# Side-chain replacements in a minibinder against an Oscillatoriales thermonuclease family protein

A phenylalanine on a strand is the landmark of this site on the target, a thermonuclease family protein from Oscillatoriales. Nearby, a helical stretch presents alanines and an isoleucine among acidic side chains. The binder starts as a 63-residue design that meets this surface with two helices.

Target sequence: MLRCTFLLSLLFVAACNAERLPTQRMFVQSINSGSAIDMMSQGQVYRVKLCGVDVAAKQDDRARKLLKKLTELADEEDKALVVVTVRSQGSTITAEVFAPTTNRDEEKSLNSELLAAGLARTSKENCPNQEAYQAIEQDAKERRVGLWGGR

Starting binder: QRRYRARLLLNILRRVYEAYRRRLERFRRRGGREGDRREERRIKKRFSRILSRILRRIREYRQ

Folding the sequences together gives this model.
Amino acid sequence: MLRCTFLLSLLFVAACNAERLPTQRMFVQSINSGSAIDMMSQGQVYRVKLCGVDVAAKQDDRARKLLKKLTELADEEDKALVVVTVRSQGSTITAEVFAPTTNRDEEKSLNSELLAAGLARTSKENCPNQEAYQAIEQDAKERRVGLWGGR
Amino acid sequence: QRRYRARLLLNILRRVYEAYRRRLERFRRRGGREGDRREERRIKKRFSRILSRILRRIREYRQ
């Protein structure tokens, strides 16, 4: 476990067989941008970038507000978010991030919620759920929400 | 832990399912009955593939 966790955190090592992605519980420190959150784990602050999504400058303000809303419950109740690391380099983590809700049987993906609201586009990054993100983006476009609404 | 994994991806699964459902409804409303059965089949196959990958990811998100 320790060796596999170490290898998965630092490098994509074929010898460890990447069946398992590192999962961490981290606390919100601040919303850094419409696609990045500064989060704390064990006294260290990391810049957590949302994998597979791109928030243009025009949508940054609204995207930050959505991230604030989605993380509000956890922040107010001192609860962690779940961070599934795709890649890490130094204190920067690229990840899929999930926030608790008032429904204990459901957590919200920050990555997919930005796309569903039309506040992000999918990027060319090949994240674990990238094909799902592309489908959610296409649906937001067809619903004409956010950046797709003709403003 | 198993409940946690299912709960973790449920929101993504729900979003994909709703995207699929809405797309099929729009496709049918546009009068796609004239031989766009092949395109409807492609949409359904793509959704099935995405769902299968989400279910596999649930197993990979072990705690």
């Amino acid at each position: 476990m320790l060796r596999c966790t170490f290898l998965l955190s630092l490098l994509f090592v074929a010898a460890c067989n990447a069946e398992r992605l590192p999962t961490q519980r981290m606390f919100v420190q601040s919303i850094n941008s419409g696609s990045a959150i500064d989060m704390m784990s064990q006294g260290q602050v990391y810049r957590v970038k949302l994998c597979g999504v791109d928030v243009a400058a025009k949508q940054d303000d609204r995207a930050r507000k959505l991230l604030k809303k989605l993380t509000e419950l956890a922040d107010e109740e001192d609860k962690a978010l779940v961070v599934v690391t795709v890649r890490s380099q130094g204190s920067t983590i690229t990840a899929e991030v999930f926030a608790p809700t008032t429904n204990r049987d459901e957590e919200k993906s920050l990555n997919s919620e930005l796309l569903a609201a039309g506040l992000a586009r999918t990027s060319k990054e090949n994240c674990p759920n990238q094909e799902a993100y592309q489908a959610i983006e296409q649906d937001a476009k067809e619903r004409r929400v956010g950046l797709w609404g003709g403003r | 832990q198993r409940r946690y994994r299912a709960r973790l991806l449920l929101n993504i699964l729900r979003r994909v399912y709703e995207a699929y459902r809405r797309r099929l409804e729009r496709f049918r409303r546009r009068g796609g009955r004239e031989g766009d059965r092949r395109e409807e089949r492609r949409i359904k196959k793509r959704f099935s593939r995405i769902l299968s990958r989400i279910l596999r990811r649930i197993r990979e998100y072990r705690q």

All structures and outcomes here come from comparing computed models, and nothing is measured. Each variant is made from the best design so far, the incumbent, and judged against it.

## Arg46Tyr and Phe47Tyr

With Arg46Tyr and Phe47Tyr, the variant outperforms the starting design in silico and becomes the incumbent. On binder helix 2, Arg46 only grazes the target's Glu131, Gln134 and Ala135, and Phe47 has no lasting contact. Afterwards, Tyr46 rests against target Ala135 and Tyr47 brushes it. An aromatic ring plausibly covers alanine's methyl group better than a flexible, charged chain does, though neither replacement is tested alone.

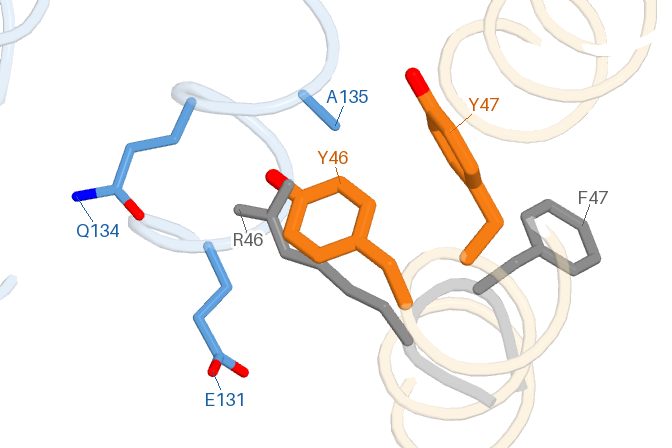
Arg46Tyr and Phe47Tyr beside target Glu131, Gln134 and Ala135, with old side chains gray, new ones orange and target residues blue. Only one of the repeated predictions is pictured each time, with dashes for its possible hydrogen bonds; some don't hold up in repeat predictions, and the text doesn't count them.

## Ile50Thr and Arg57His

Ile50Thr with Arg57His is predicted to be harmful, so the incumbent stays. On helix 2, Thr50 keeps isoleucine's contacts with target Glu131 and Ala132. His57 trades arginine's hydrogen bond to target Asn129 for packing and a backbone hydrogen bond at Pro128. The cost may come from putting a hydroxyl where a nonpolar group sat, but the two effects cannot be separated.

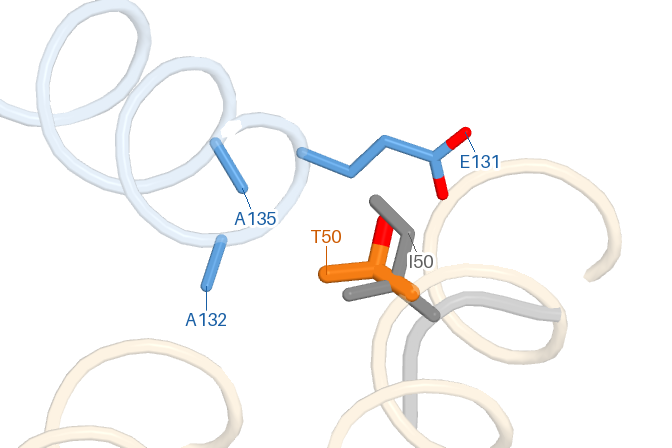
Ile50Thr beside target Glu131, Ala132 and Ala135.

## Val16Pro and Ala19Leu

The variant carrying Val16Pro and Ala19Leu underperforms badly in silico and is dropped. In the incumbent's helix 1, Val16 lies against target Ala132 and Ile136, and Ala19 against target Asp139. The variant cannot be placed reliably on the target. Proline lacks the backbone NH needed within a helix and probably distorts it, while leucine may crowd a close approach.

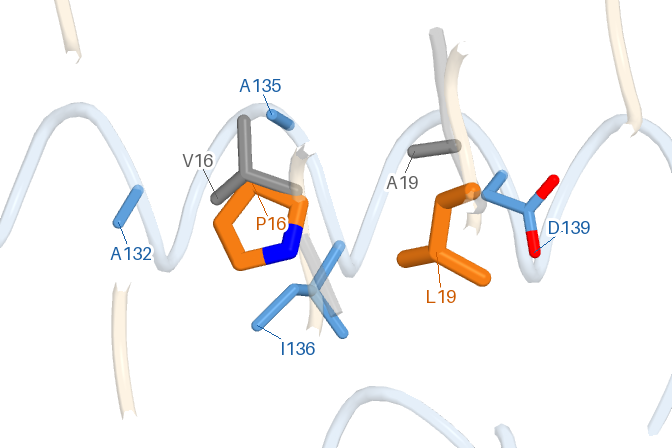
Val16Pro and Ala19Leu with target Ala132, Ala135, Ile136 and Asp139.

## Ile50Met and Arg53Lys

Combining Ile50Met and Arg53Lys gives a variant predicted to bind more weakly, and neither is kept. Binder Met50 retains contact with target Glu131 and Ala132 and also reaches Ala135, while binder Lys53 preserves the salt bridge to Glu131. These contacts do not explain the decline.

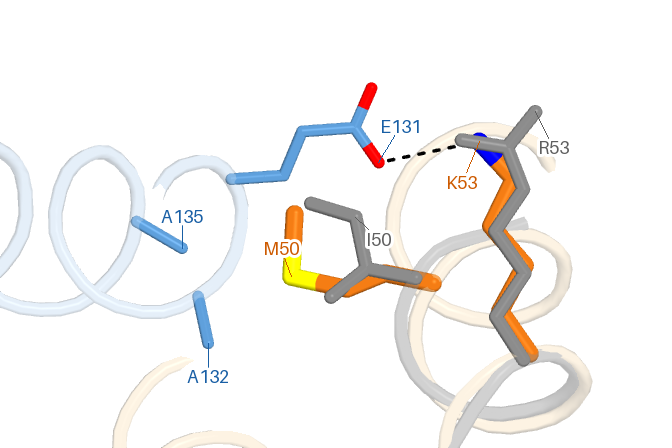
Ile50Met and Arg53Lys near target Glu131, Ala132 and Ala135.

## Leu8Phe

Leu8Phe is predicted to be harmless but no improvement, so leucine stays. On helix 1, Leu8 touches the target's strand residues Phe98 and Glu107, and the larger ring adds Val82 and Val84. Meanwhile, binder Arg7 loses its salt bridge to Glu107, which may offset the extra nonpolar contact.

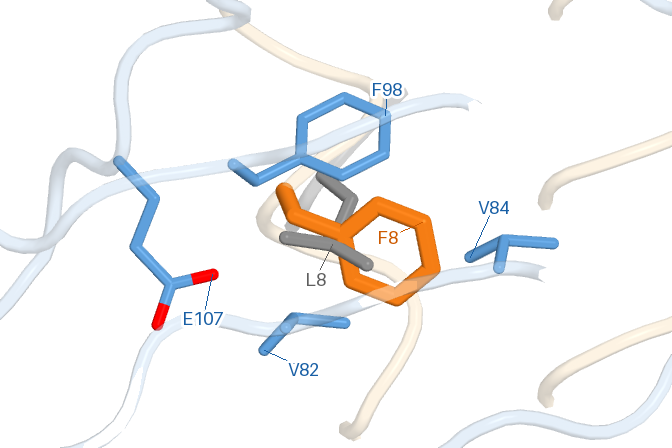
Leu8Phe among target Val82, Val84, Phe98 and Glu107.

## Ile12Ser and Arg26His

Together, Ile12Ser and Arg26His are predicted to be very harmful, and the incumbent stands. Both sit on helix 1. Ile12 nestles against target Phe98, Ser109 and Asn129, whereas serine only skims Asn129. Arg26 forms salt bridges with target Asp139 and Glu142, whereas histidine finds no stable partner. Binder Val16 also loses its contact with target Ile136. Lost packing, lost charge pairing or both could be responsible.

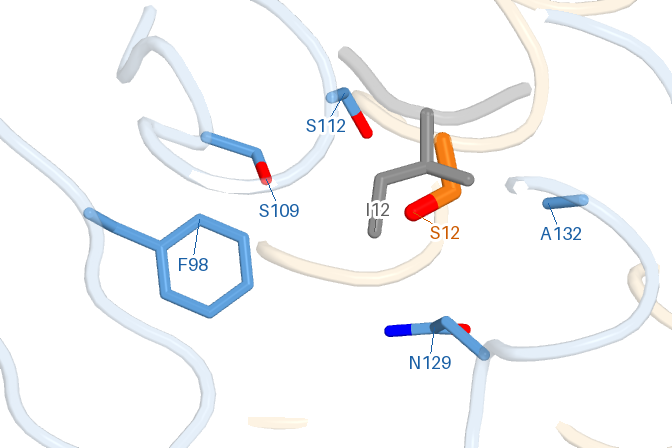
Ile12Ser with target Phe98, Ser109 and Asn129.

## Arg15Lys and Ala19Arg

Arg15Lys plus Ala19Arg underperforms by a wide margin in silico and is discarded. Binder Arg15 does double duty on helix 1, pairing with target Glu113 while lying against Ala116 and Ile136. The variant yields no dependable binding geometry. Lysine keeps the charge but may lack the reach, and arginine may not fit where binder Ala19 meets target Asp139, despite the complementary charge.

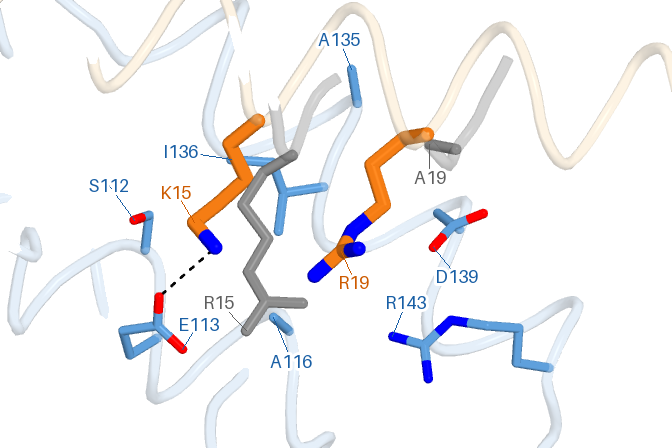
Arg15Lys and Ala19Arg near target Glu113, Ala116, Ile136 and Asp139.

## Ile12Trp and Arg22Glu

With Ile12Trp and Arg22Glu, the binder is predicted to bind far more weakly, so both are rejected. Its position on the target is too uncertain to assign new contacts. Tryptophan may overfill the space that binder Ile12 occupies by target Phe98, Ser109 and Asn129. Glutamate at binder position 22 puts a negative charge where arginine paired with target Asp139, which could add repulsion.

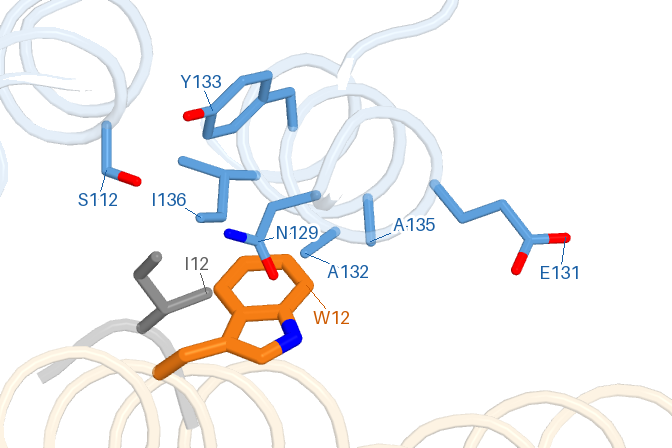
Ile12Trp overlaid on the incumbent's pose, near target Asn129, Ala132, Tyr133 and Ile136.

## Arg57Gln

Arg57Gln performs about as well as the incumbent in silico and is not adopted. On helix 2, arginine hydrogen-bonds to Asn129 in a target loop, while the shorter glutamine hardly reaches it. That bond therefore seems to contribute little.

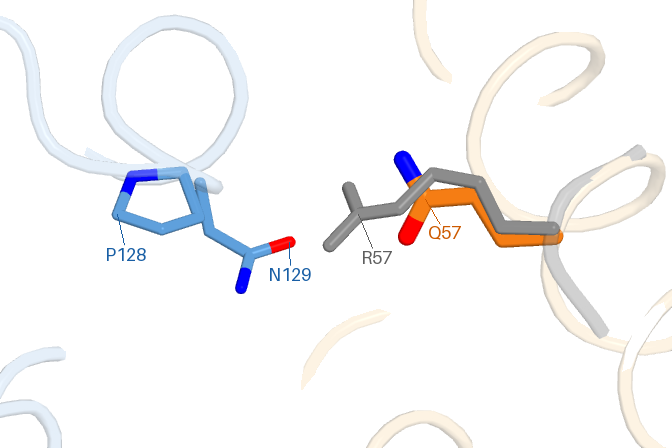
Arg57Gln beside target Pro128 and Asn129.

## Arg22Ser

Arg22Ser is predicted to be helpful and joins the incumbent. On helix 1, Arg22 makes a salt bridge with target Asp139 but also sits close to the positive charge of target Arg143. Serine holds Asp139 through a hydrogen bond instead, probably relieving the repulsion while keeping a polar partner.

Elsewhere, binder Arg26 settles against target Arg143 and gives up its salt bridge with Glu142, and binder Tyr47 gains a hydrogen bond to the backbone of target Ala135.

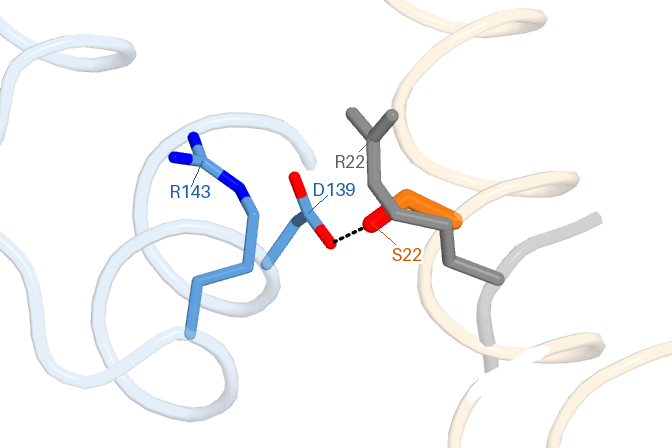
Arg22Ser with target Asp139 and Arg143.

## Ile12Leu and Val16Trp

Pairing Ile12Leu with Val16Trp is predicted to be strongly harmful, leaving the incumbent unchanged. The binder shifts on the target. Its Leu12 keeps target Asn129 but exchanges Phe98 for Ala132 and Tyr133. Its Trp16 loses valine's hold on target Ala132 and Ile136 without finding another. A likely reading is that the indole is too large for this part of the interface, although leucine's different branching may contribute.

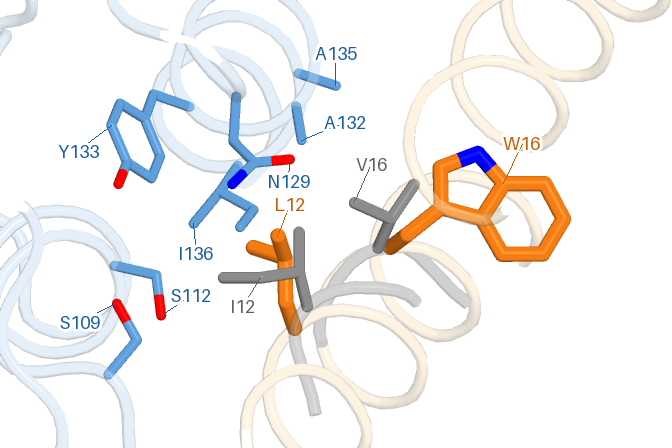
Ile12Leu and Val16Trp near target Asn129, Ala132, Tyr133 and Ile136.

## Arg30Met and Tyr47Glu

The Arg30Met and Tyr47Glu variant greatly underperforms in silico and is set aside. Position 30, on helix 1, has no persistent target contact with either side chain. Binder Tyr47 covers target Ala135 and hydrogen-bonds to its backbone, whereas glutamate makes only glancing contact. Binder Tyr46 comes away from Ala135 too. This points toward position 47 without proving it, and a carboxylate seems a poor match for a methyl group in acidic surroundings.

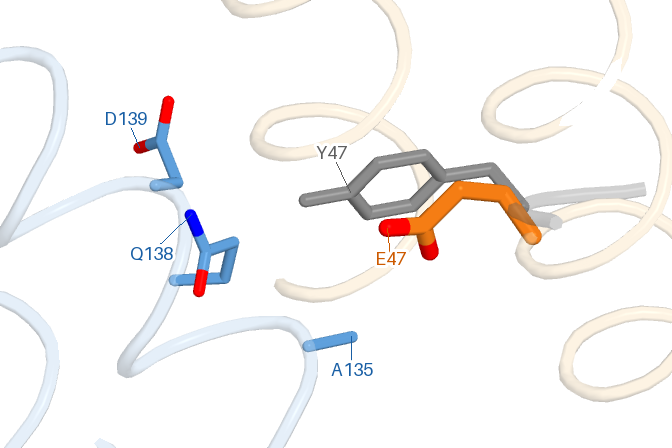
Tyr47Glu beside target Ala135, Gln138 and Asp139.

## Phe27Ala and Ile50Val

Phe27Ala and Ile50Val yield a variant predicted to bind more tightly, and both carry forward. Position 27, on helix 1, has no steady target partner before or after. In the incumbent, Ile50 leans on target Glu131, and valine adds Ala135. Methionine also reached Ala135 in a variant that underperformed, so that contact alone is an unlikely explanation. A compact, nonpolar side chain may simply fit better, or removing the phenylalanine may help indirectly.

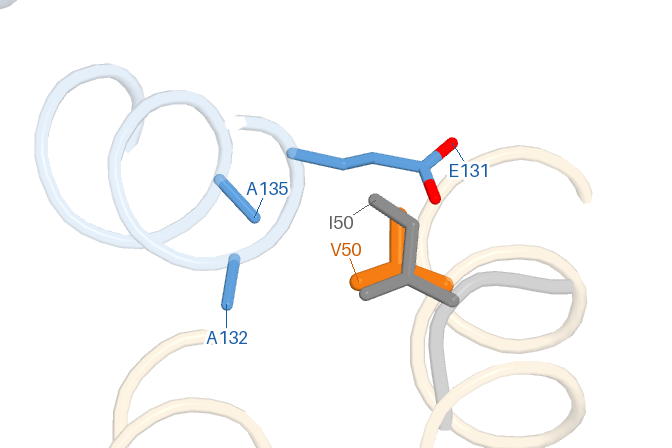
Ile50Val with target Glu131, Ala132 and Ala135.

## Ala19Trp and Arg23Lys

Ala19Trp with Arg23Lys is predicted to bind much more weakly and is not retained. In the incumbent, Ala19 sits against target Asp139, and Arg23 lies along target Asp139 and Glu142. No trustworthy arrangement emerges for the variant. Since lysine preserves the charge, tryptophan's bulk is the likelier cause.

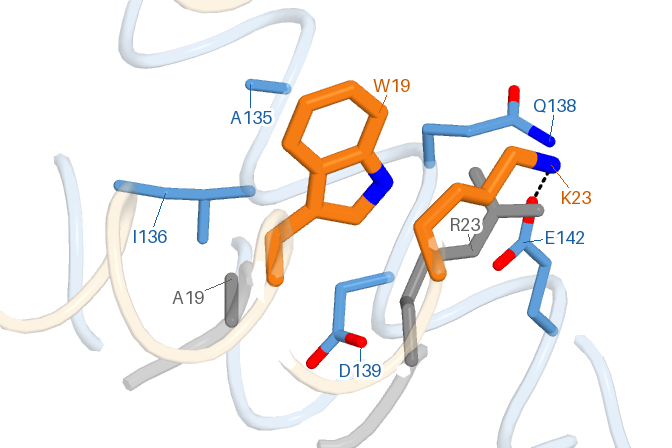
Ala19Trp and Arg23Lys near target Ala135, Ile136, Asp139 and Glu142.

## Val16Ile

Val16Ile underperforms in silico, so valine remains. Both side chains contact target Ala132 and Ile136, and binder Arg49 even gains a salt bridge to target Glu131. The contacts show no obvious loss, but this lone replacement suggests that position 16 has little room for even one more carbon.

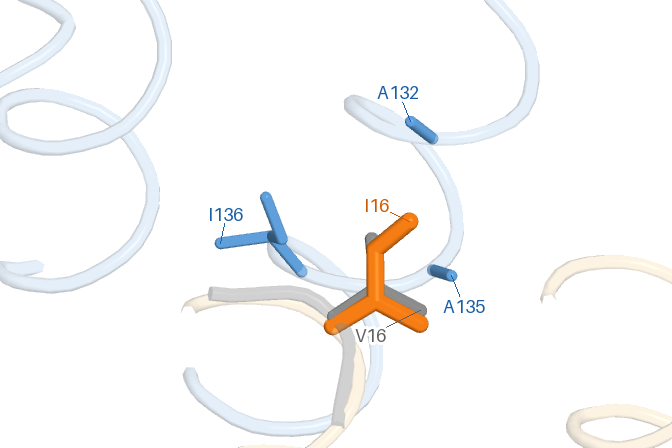
Val16Ile beside target Ala132, Ala135 and Ile136.

## Ala19Met and Tyr47Met

Ala19Met alongside Tyr47Met is predicted to be highly harmful, and the incumbent holds. Binder Met19 extends beyond target Asp139 to Ala135 and Ile136, but binder Met47 loses tyrosine's packing and hydrogen bond at Ala135. The binder's Ser22 and Val50 also let go of target Asp139 and Ala135, respectively. Crowding at position 19 and loss of the tyrosine are both plausible causes.

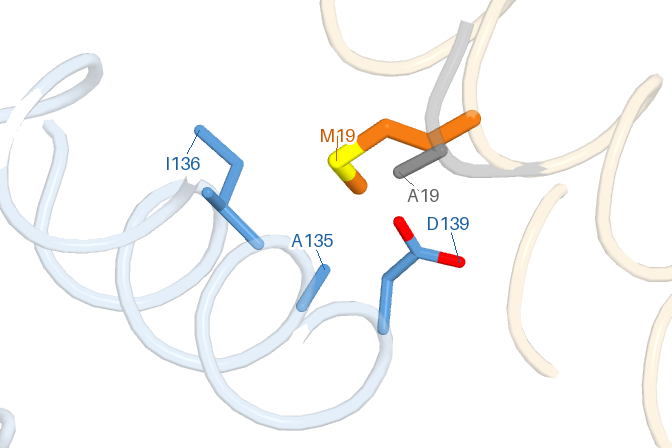
Ala19Met with target Ala135, Ile136 and Asp139.

## Arg22Ser, Phe27Ala, Arg46Tyr, Phe47Tyr and Ile50Val together

The best design overall carries these five replacements. It far outperforms the start in silico, and its interface is predicted with confidence.

Final binder: QRRYRARLLLNILRRVYEAYRSRLERARRRGGREGDRREERRIKKYYSRVLSRILRRIREYRQ

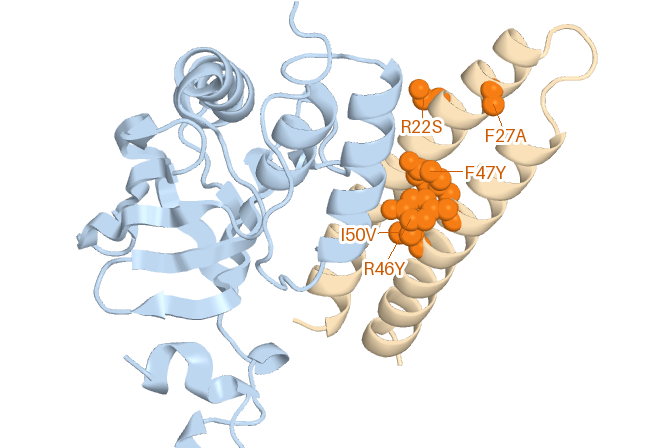
The whole final complex, with the target pale blue, the binder pale orange and side chains that differ from the start as orange spheres.

## What this target wants from a binder

The predictions favor a closely fitted nonpolar stripe on binder helix 1. Leu8 and Ile12 meet target Phe98, Val16 meets target Ala132 and Ile136, and Ala19 sits against target Asp139. Position 8 tolerates phenylalanine, whereas position 16 prefers valine even to isoleucine. Every variant altering position 12 or 19 fares far worse, though each carries a second replacement.

Around that stripe, the favored design pairs binder Arg7, Arg14, Arg15, Arg26 and Arg53 with target Glu107, Glu106, Glu113, Glu142 and Glu131, respectively. At binder position 22, which faces both Asp139 and Arg143 on the target, a small, neutral hydrogen-bonding residue is preferred. On helix 2, the models favor tyrosines at 46 and 47 to cover target Ala135 and bond to its backbone, with a compact valine at 50. Position 57 accepts glutamine as readily as arginine.

The predictions argue against proline within helix 1, added bulk at 16 or 19, a much smaller or larger residue at 12, and giving up the tyrosine at 47.